The starting design was an antibody Fv that sat against a loop near the N-terminus and the neighbouring strands of its target, a TIGR02450 family Trp-rich protein from Prochlorococcus.

Target sequence: MKWPPTLCWTAPKTINGNRHFQVKAYGGKNEDRWVDIFPTKNKKDIKRISWAKLKSEWTTGWLRLPKDKV

Starting design: VH: QVQLQQSGPRLVRPSQTLSLTCAISGDSIDTDGGADSWIRQSPSRGLEWLGRTYANPDGSNDYAVSVKSRITVNPDTSRNQFTLQLNSVTPEDTALYYCARPPGGGAPAWRYVFEYWGQGTLVTVSS VL: QSALTQPASVSGSPGQSITISCTGTSSNVGFVDYVNWYQQHPDKAPKVLLYEVDKRHSGVSSRFSGSKSGNTASLTISGLQAEDQADYHCSSVDPSELIVFGGGTKLTVL

Predicted starting complex, target first:
């Protein structure tokens, strides 16, 4: 998985009603690399995630997903 | 002050490889999270983005679909430059070629904006 | 053929306002807010005016403004001046991060 992060990501599970996210910003070096992401439906809801977690747990792109179970 | 200096031949025969070089001064090609591109311009197609290199060991290049089978963009961090190679050219590859660099920063918006441009190299492909 | 559609030419008189459109698809202009505008004078490289739809690059006059609705972005130039006579290009980004340009618009100031 290459740095810098790709633009579009799919969360491993629903977060506040959202699975599809975009990258807003990124920075840091090596193990301290971070990525700011927001759900495509609400660009003001920005959350920070470590690069290590994003690349290991999330999927690049926006996958066609069935509706999550509640 | 960031400057992009282009060099390369201006006349190329059909079926040959078009090769251009872009030398960067005032900044480093291996800026973390940065990317540098080649863009061409012709009267019939306007501006056309061709591809980018990330110039880091973890990165891979991105290429426009229309040229993906024929294009290579190579970084040379030791010389602070990057090259365009476009194989099997035809007269339809005749264009004004630019190298271009986004502003520095850690945001995707900046990765897609070209603040710095080379002077341009008009390449004619003809027999 | 360009991925984004712009009018081939637009004209206006000094002091007027003009608008240049840039129409793409839900996969580029309608997909993300990474729509940029460039000004290009004859024999010069393009120069960025706006990025991210409506944000002015450093040193760009407030006479230049941008907007987007659905799959169409717009560049508006108010208080038109002779030096605004140039070609104007829009660009956008698709989900694969490939950059696409409009065909360009020649602005003539009469």
């Amino acid at each position: 998985m290459k740095w810098p992060p790709t633009l579009c990501w799919t969360a491993p599970k629903t977060i506040n009603g959202n699975r599809h996210f975009q990258v807003k910003a990124y920075g840091g070096k090596n193990e301290d690399r971070w990525v700011d992401i927001f759900p495509t439906k609400n660009k003001k809801d920005i959350k920070r995630i470590s690069w290590a977690k994003l690349k290991s747990e999330w999927t690049t792109g926006w996958l066609r997903l069935p509706k999550d179970k509640v | 002050q960031v400057q992009l200096q282009q060099s390369g031949p201006r006349l190329v025969r059909p079926s040959q490889t078009l090769s251009l070089t872009c030398a960067i001064s005032g900044d480093s090609i291996d800026t973390d999270g940065g990317a540098d591109s080649w863009i061409r311009q012709s009267p019939s197609r306007g501006l056309e983005w061709l591809g980018r290199t990330y110039a880091n060991p973890d990165g891979s290049n991105d290429y426009a679909v229309s040229v993906k089978s024929r294009i290579t963009v190579n970084p040379d961090t030791s010389r602070n430059q990057f090259t365009l190679q476009l194989n099997s050219v035809t007269p339809e590859d005749t264009a004004l070629y630019y190298c271009a660099r986004p502003p520095g920063g850690g945001a995707p918006a900046w990765r897609y904006v070209f603040e710095y441009w080379g002077q341009g190299t008009l390449v004619t492909v003809s027999s | 053929q360009s991925a984004l559609t712009q009018p081939a030419s637009v004209s206006g008189s000094p002091g007027q306002s003009i608008t240049i459109s840039c129409t793409g698809t839900s996969s580029n202009v309608g997909f993300v807010d990474y729509v940029n505008w460039y000004q290009q004078h004859p024999d010069k490289a393009p120069k960025v005016l706006l990025y991210e739809v409506d944000k002015r690059h450093s040193g760009v006059s407030s006479r230049f403004s941008g907007s987007k609705s659905g799959n169409t972005a717009s560049l508006t130039i108010s208080g038109l001046q002779a030096e605004d006579q140039a070609d104007y290009h829009c660009s956008s980004v698709d989900p694969s991060e490939l950059i696409v340009f409009g065909g360009g618009t020649k602005l003539t100031v009469l």

Every structure and effect on binding described here is a computed estimate, plausible but never measured. Numbering runs sequentially along each chain. Binder residues carry the label VH or VL, and unlabelled residues belong to the target.

VH Asp32 paired with Arg33, while CDR-H2 lay along Lys2, Trp3 and Pro4. CDR-H3 reached Pro5, Leu7, Val23 and Tyr26. The VL loops gathered around Leu7, with VL Phe31 resting on Cys8 and Trp62 and VL Asp33 forming a salt bridge to Lys43. This design was the first reference, meaning the best design so far, on which each variant was built and against which it was judged.

The first variant changed VL valine 32 to isoleucine and VL serine 96 to aspartate, and the modelled interface deteriorated. VL Val32 had rested against Leu7, whereas VL Ser96 had no consistent partner. The variant could not be placed reliably, so crowding near Leu7 and an unwelcome charge both remained possible causes.

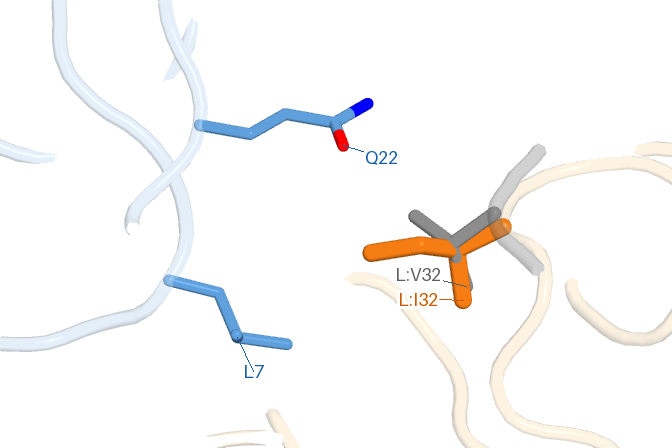
VL valine 32 to isoleucine near Leu7 and Gln22, with the old side chain gray, the new one orange and target residues blue. Each close-up shows one of several predicted models, with close polar atoms joined by dashes; only those that persist from model to model count as bonds in the text.

Changing VH aspartate 58 to glycine had an essentially neutral predicted effect. The aspartate had only grazed Lys2, Trp3 and Arg33, and glycine just brushed Lys2. The acidic side chain apparently contributed little, and the edit was not kept.

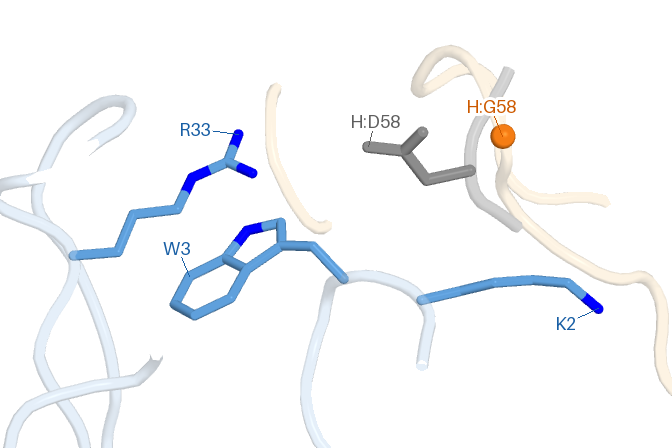
VH aspartate 58 to glycine beside Lys2, Trp3 and Arg33.

VH aspartate 58 to leucine, together with VL glutamate 97 to arginine, was expected to hurt. The glutamate had lain against Thr6 and Leu7 and hydrogen-bonded to the Leu7 backbone. Arginine cannot accept such a bond through its side chain, but with two edits and no dependable pose, the cause stayed open.

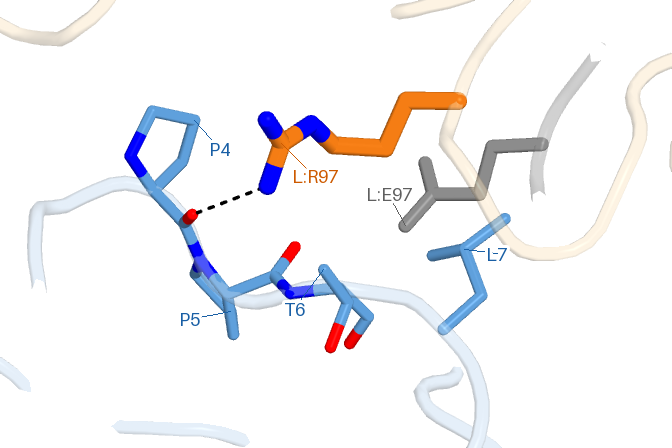
VL glutamate 97 to arginine along Pro4 through Leu7.

For VH asparagine 56 to leucine with VL aspartate 33 to tryptophan, the predicted effect was negative. The asparagine had bonded to the Trp3 backbone, and the aspartate had paired with Lys43. No trustworthy pose emerged, although neither hydrophobic replacement could plausibly reproduce those polar contacts.

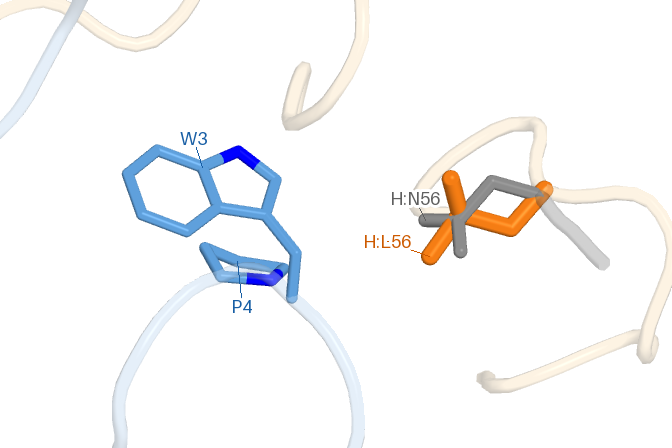
VH asparagine 56 to leucine next to Trp3 and Pro4.

When VL valine 32 and VL tyrosine 34 were both changed to histidine, the modelled interface deteriorated. Both original residues had pressed against Leu7. Polar imidazole rings may make poorer surroundings for a leucine, though the variant's placement was too uncertain to show this.

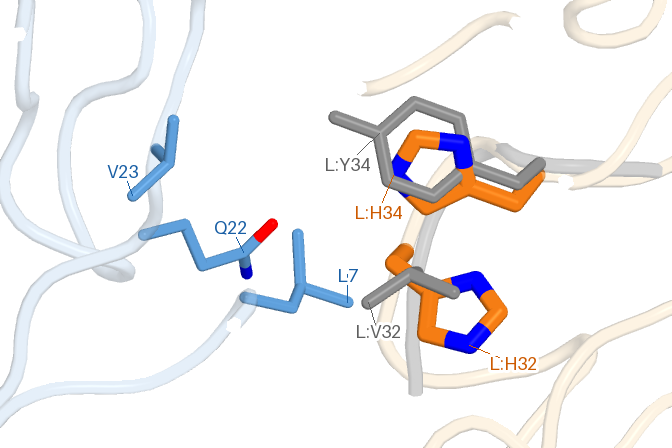
VL valine 32 and VL tyrosine 34 to histidine, overlaid on the earlier pose near Leu7, Gln22 and Val23.

Combining VH tyrosine 54 to leucine with VH alanine 107 to tryptophan was expected to hurt. The tyrosine had covered Pro4, a common pairing of aromatic ring and proline, while the alanine had skimmed Lys24, Ala25 and Tyr26. Without a reliable pose, the lost ring at one site and the added bulk at the other were equally suspect.

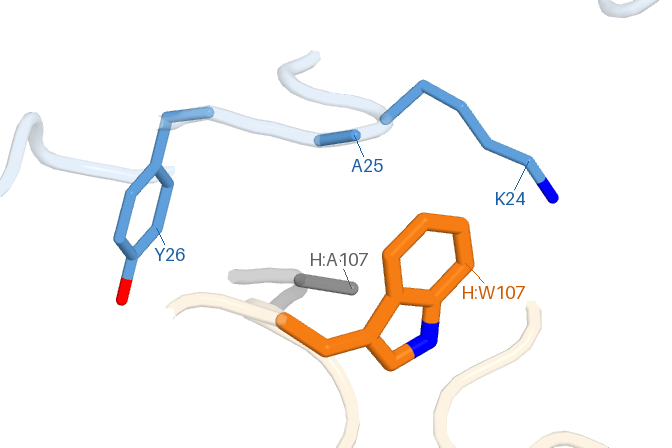
VH alanine 107 to tryptophan beside Lys24, Ala25 and Tyr26.

The single edit of VL glutamate 97 to valine had a strongly negative predicted effect. The model no longer settled on a pose. Valine is shorter than glutamate and has no carboxylate, so it probably lost both the reach to Thr6 and Leu7 and the hydrogen bond to the Leu7 backbone.

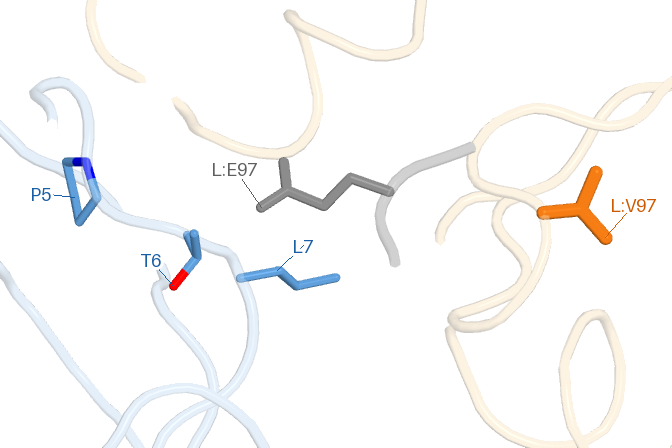
VL glutamate 97 to valine, superimposed on the earlier pose by Pro5, Thr6 and Leu7.

With VH aspartate 32 to tyrosine and VH tyrosine 54 to serine, the modelled interface deteriorated. The aspartate had held Trp3 by a hydrogen bond and Arg33 by a salt bridge. The new contacts were uncertain, but tyrosine lacks that charge, and serine offers little surface to cover Pro4.

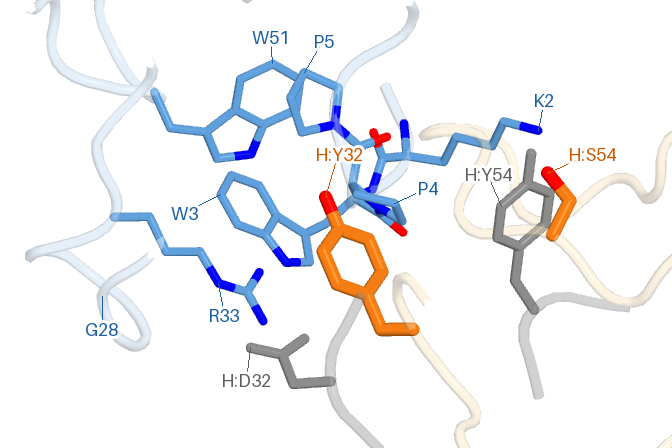
VH aspartate 32 to tyrosine and VH tyrosine 54 to serine, laid onto the earlier pose near Trp3, Pro4 and Arg33.

Changing VH tyrosine 112 to phenylalanine was expected to help greatly, and this variant became the reference. Both rings made only glancing contact with Leu7, so the contacts did not explain the gain. One possibility is that the hydroxyl had been poorly accommodated in nonpolar surroundings.

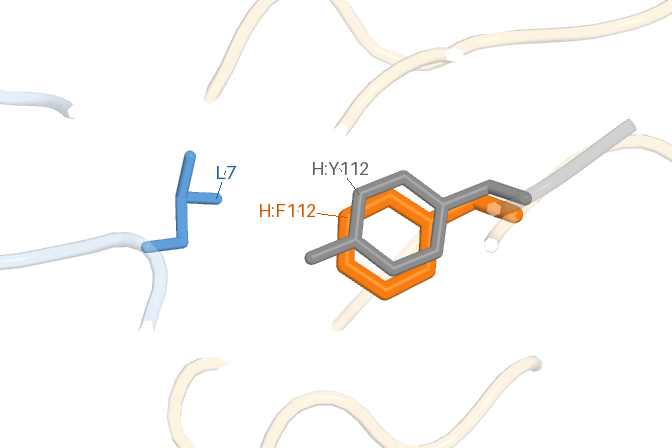
VH tyrosine 112 to phenylalanine near Leu7.

Next came VH aspartate 58 to glycine with VH proline 108 to alanine, and the modelled interface improved. Both edits were carried forward. VH Asp58 had no stable contact in the reference, whereas the glycine made a backbone-to-backbone hydrogen bond with Trp3. The proline had leaned on Leu7, Val23 and Tyr26; the alanine lay against Val23 and Lys24 and made a backbone-to-backbone bond with Lys24. Nearby, VH Arg111 settled onto Tyr26 and VH Phe112 onto Leu7, while VL Val32 left Leu7.

Proline lacks a backbone NH, so replacing it may have supplied a donor for the target strand. The earlier neutral result for glycine fitted this reading, but alanine was never tried alone, so the credit stayed with the pair.

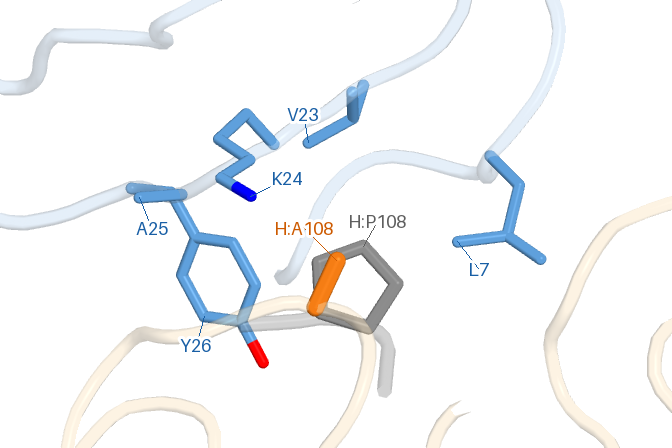
VH proline 108 to alanine among Leu7, Val23, Lys24 and Tyr26.

VH tyrosine 54 to leucine plus VH asparagine 56 to phenylalanine made the modelled interface deteriorate sharply. Leucine scarcely reached Pro4, which tyrosine had covered. Phenylalanine lay against Trp3 and Pro4 but gave up the asparagine's bond to the Trp3 backbone, and VH Asp32 also lost its bond to Trp3. The new nonpolar contact apparently could not repay these losses.

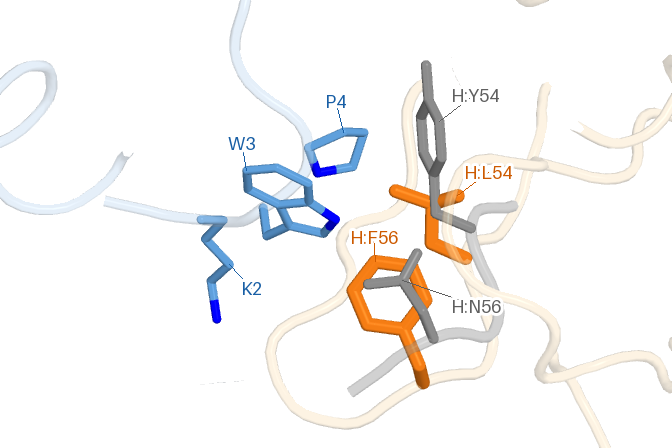
VH tyrosine 54 to leucine and VH asparagine 56 to phenylalanine by Lys2, Trp3 and Pro4.

The predicted effect of VH arginine 111 to tyrosine was strongly negative. Arginine had bonded to the Pro5 backbone while resting on Tyr26, linking two parts of the site. The variant had no convincing pose, perhaps because a rigid ring cannot span that gap as a long, flexible donor can.

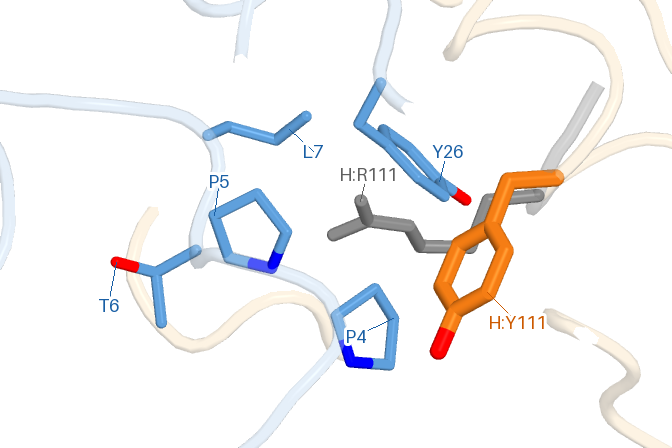
VH arginine 111 to tyrosine, overlaid on the earlier pose near Pro5 and Tyr26.

Changing VH glycine 106 to phenylalanine was expected neither to help nor to hurt. The backbone bond with Tyr26 survived, the ring added contact with Tyr26 and Gly27, and VL Asp33 regained a salt bridge to Lys43 that had lapsed in the reference. There seemed to be room for bulk but no reward for it, and glycine stayed.

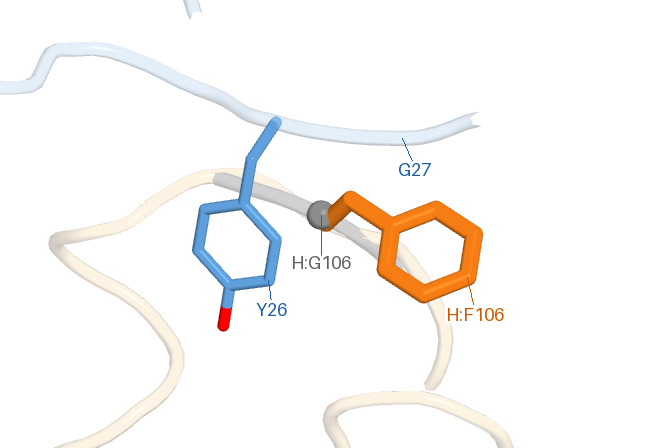
VH glycine 106 to phenylalanine beside Tyr26 and Gly27.

VH proline 57 to glutamate left the modelled interface about as good as before, and was not adopted. Proline had hardly met Arg33, whereas glutamate formed a salt bridge with it and lay against Trp3. However, VH Asn56 lost its bond to the Trp3 backbone, which may have offset the gains.

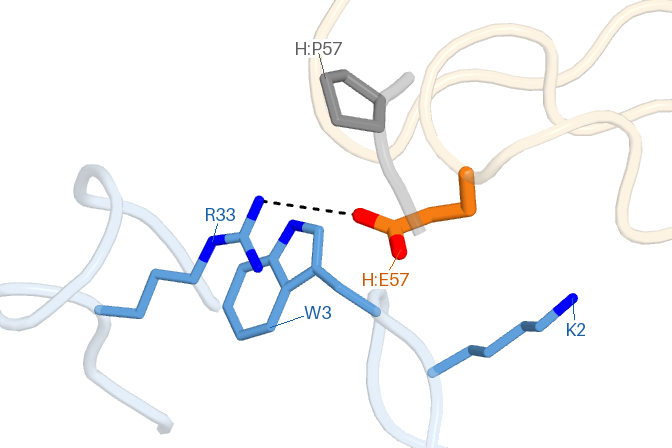
VH proline 57 to glutamate with Lys2, Trp3 and Arg33.

Together, VH aspartate 32 to phenylalanine and VL phenylalanine 31 to tryptophan had a negative predicted effect. VH Phe32 traded the polar links to Trp3 and Arg33 for contact with Tyr26 and Gly27, while VL Trp31 stayed on Cys8 and Trp62. VH Asn56 lost its Trp3 bond, although VL Asp33 paired with Lys43. The lost polar links were a likely cause, but neither edit was isolated.

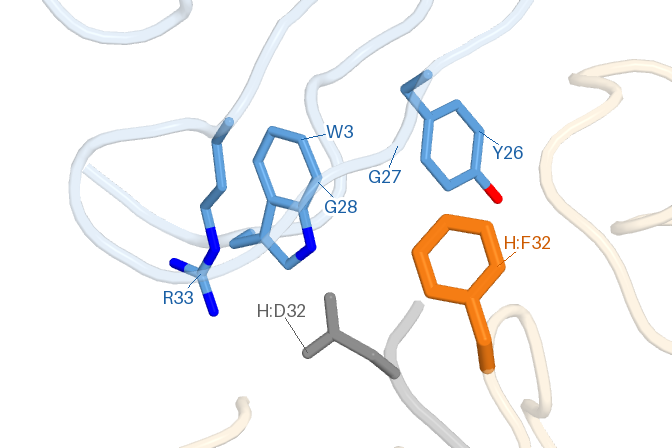
VH aspartate 32 to phenylalanine among Trp3, Tyr26, Gly27 and Arg33.

For VH proline 57 to alanine, the predicted effect was negligible, and the reference stood. A faint contact with Arg33 gave way to one with Trp3, and both VH Asp32 and VH Asn56 lost their bonds to Trp3. The contacts did not explain this tolerance, which cautioned against treating either bond as indispensable.

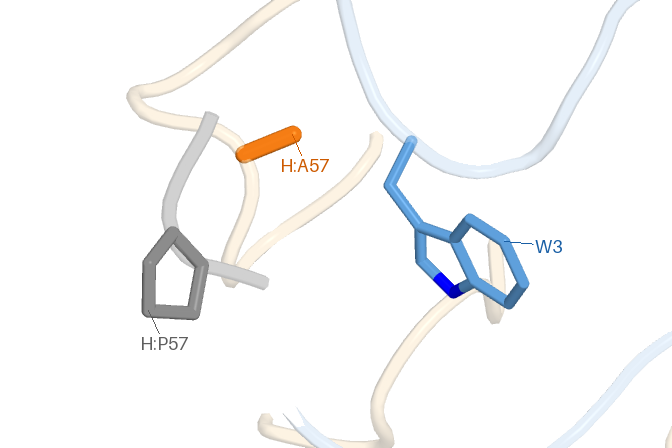
VH proline 57 to alanine near Trp3, with the old binder laid onto the new pose.

On changing VH alanine 107 to valine, the modelled interface improved, giving a new reference. Both residues only skimmed Lys24, Ala25 and Tyr26, and VL Glu97 lost its contact with Thr6, so the contacts offered no clear reason. Beta-branched valine favors an extended backbone and may have steadied the flanking bonds to the target strand.

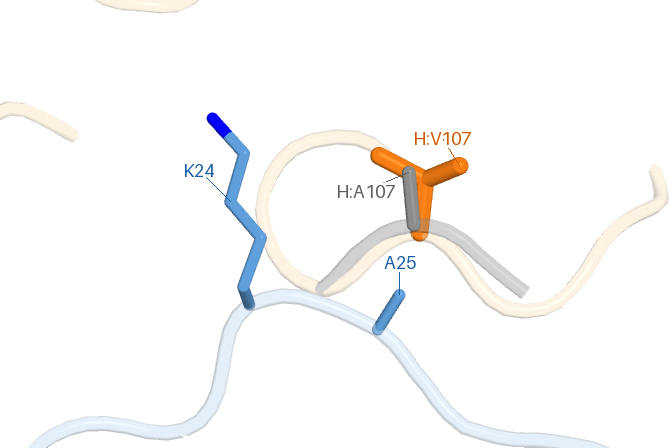
VH alanine 107 to valine beside Lys24 and Ala25.

VH arginine 111 to glycine was expected to hurt severely. In this reference, arginine bonded to both the Pro5 backbone and Tyr26, and also lay against Tyr26. Glycine kept no lasting contact, and the return of VL Glu97 to Thr6 apparently did little to compensate.

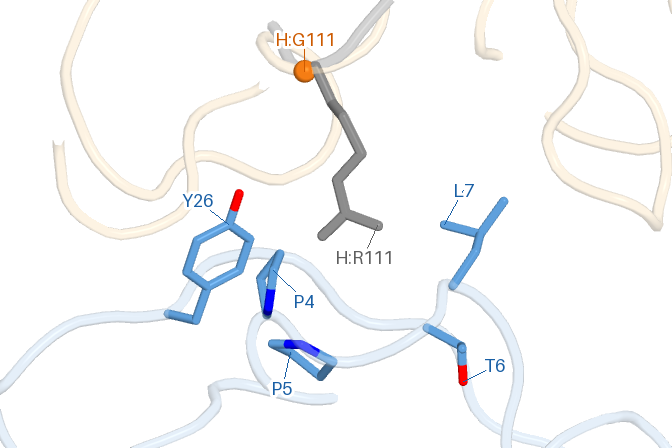
VH arginine 111 to glycine near Pro5, Thr6 and Tyr26.

The best design overall carried four VH edits: aspartate 58 to glycine, alanine 107 to valine, proline 108 to alanine and tyrosine 112 to phenylalanine. Its interface was modelled with confidence and was greatly improved over the start.

Final design: VH: QVQLQQSGPRLVRPSQTLSLTCAISGDSIDTDGGADSWIRQSPSRGLEWLGRTYANPGGSNDYAVSVKSRITVNPDTSRNQFTLQLNSVTPEDTALYYCARPPGGGVAAWRFVFEYWGQGTLVTVSS VL: QSALTQPASVSGSPGQSITISCTGTSSNVGFVDYVNWYQQHPDKAPKVLLYEVDKRHSGVSSRFSGSKSGNTASLTISGLQAEDQADYHCSSVDPSELIVFGGGTKLTVL

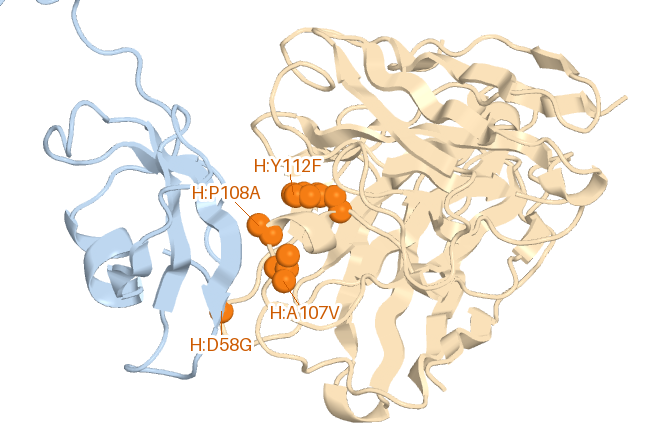
The final complex, with the target pale blue, the binder pale orange and side chains that differ from the start as orange spheres.

Against this target, the predictions favored a CDR-H3 that bonded through its backbone to Tyr26 and Lys24, from VH positions 106 and 108, with valine between them. Alanine at VH 108 was favored in company with glycine at VH 58. Single edits gave the strongest support to arginine at VH 111, linking Pro5 and Tyr26, glutamate at VL 97, bonding to the Leu7 backbone, and phenylalanine over tyrosine at VH 112.

The preferred design also kept aromatic rings at VH 54 for Pro4, VL 34 for Leu7 and VL 31 for Cys8 and Trp62, with VH Asp32 and VH Asn56 as polar partners around Trp3 and Arg33, though these positions were only edited in pairs. The predictions argued against replacing VH Arg111 or VL Glu97, and more tentatively against trading the other polar partners for hydrophobic bulk. Extra side-chain contacts at VH 57 or VH 106 brought no expected gain in binding.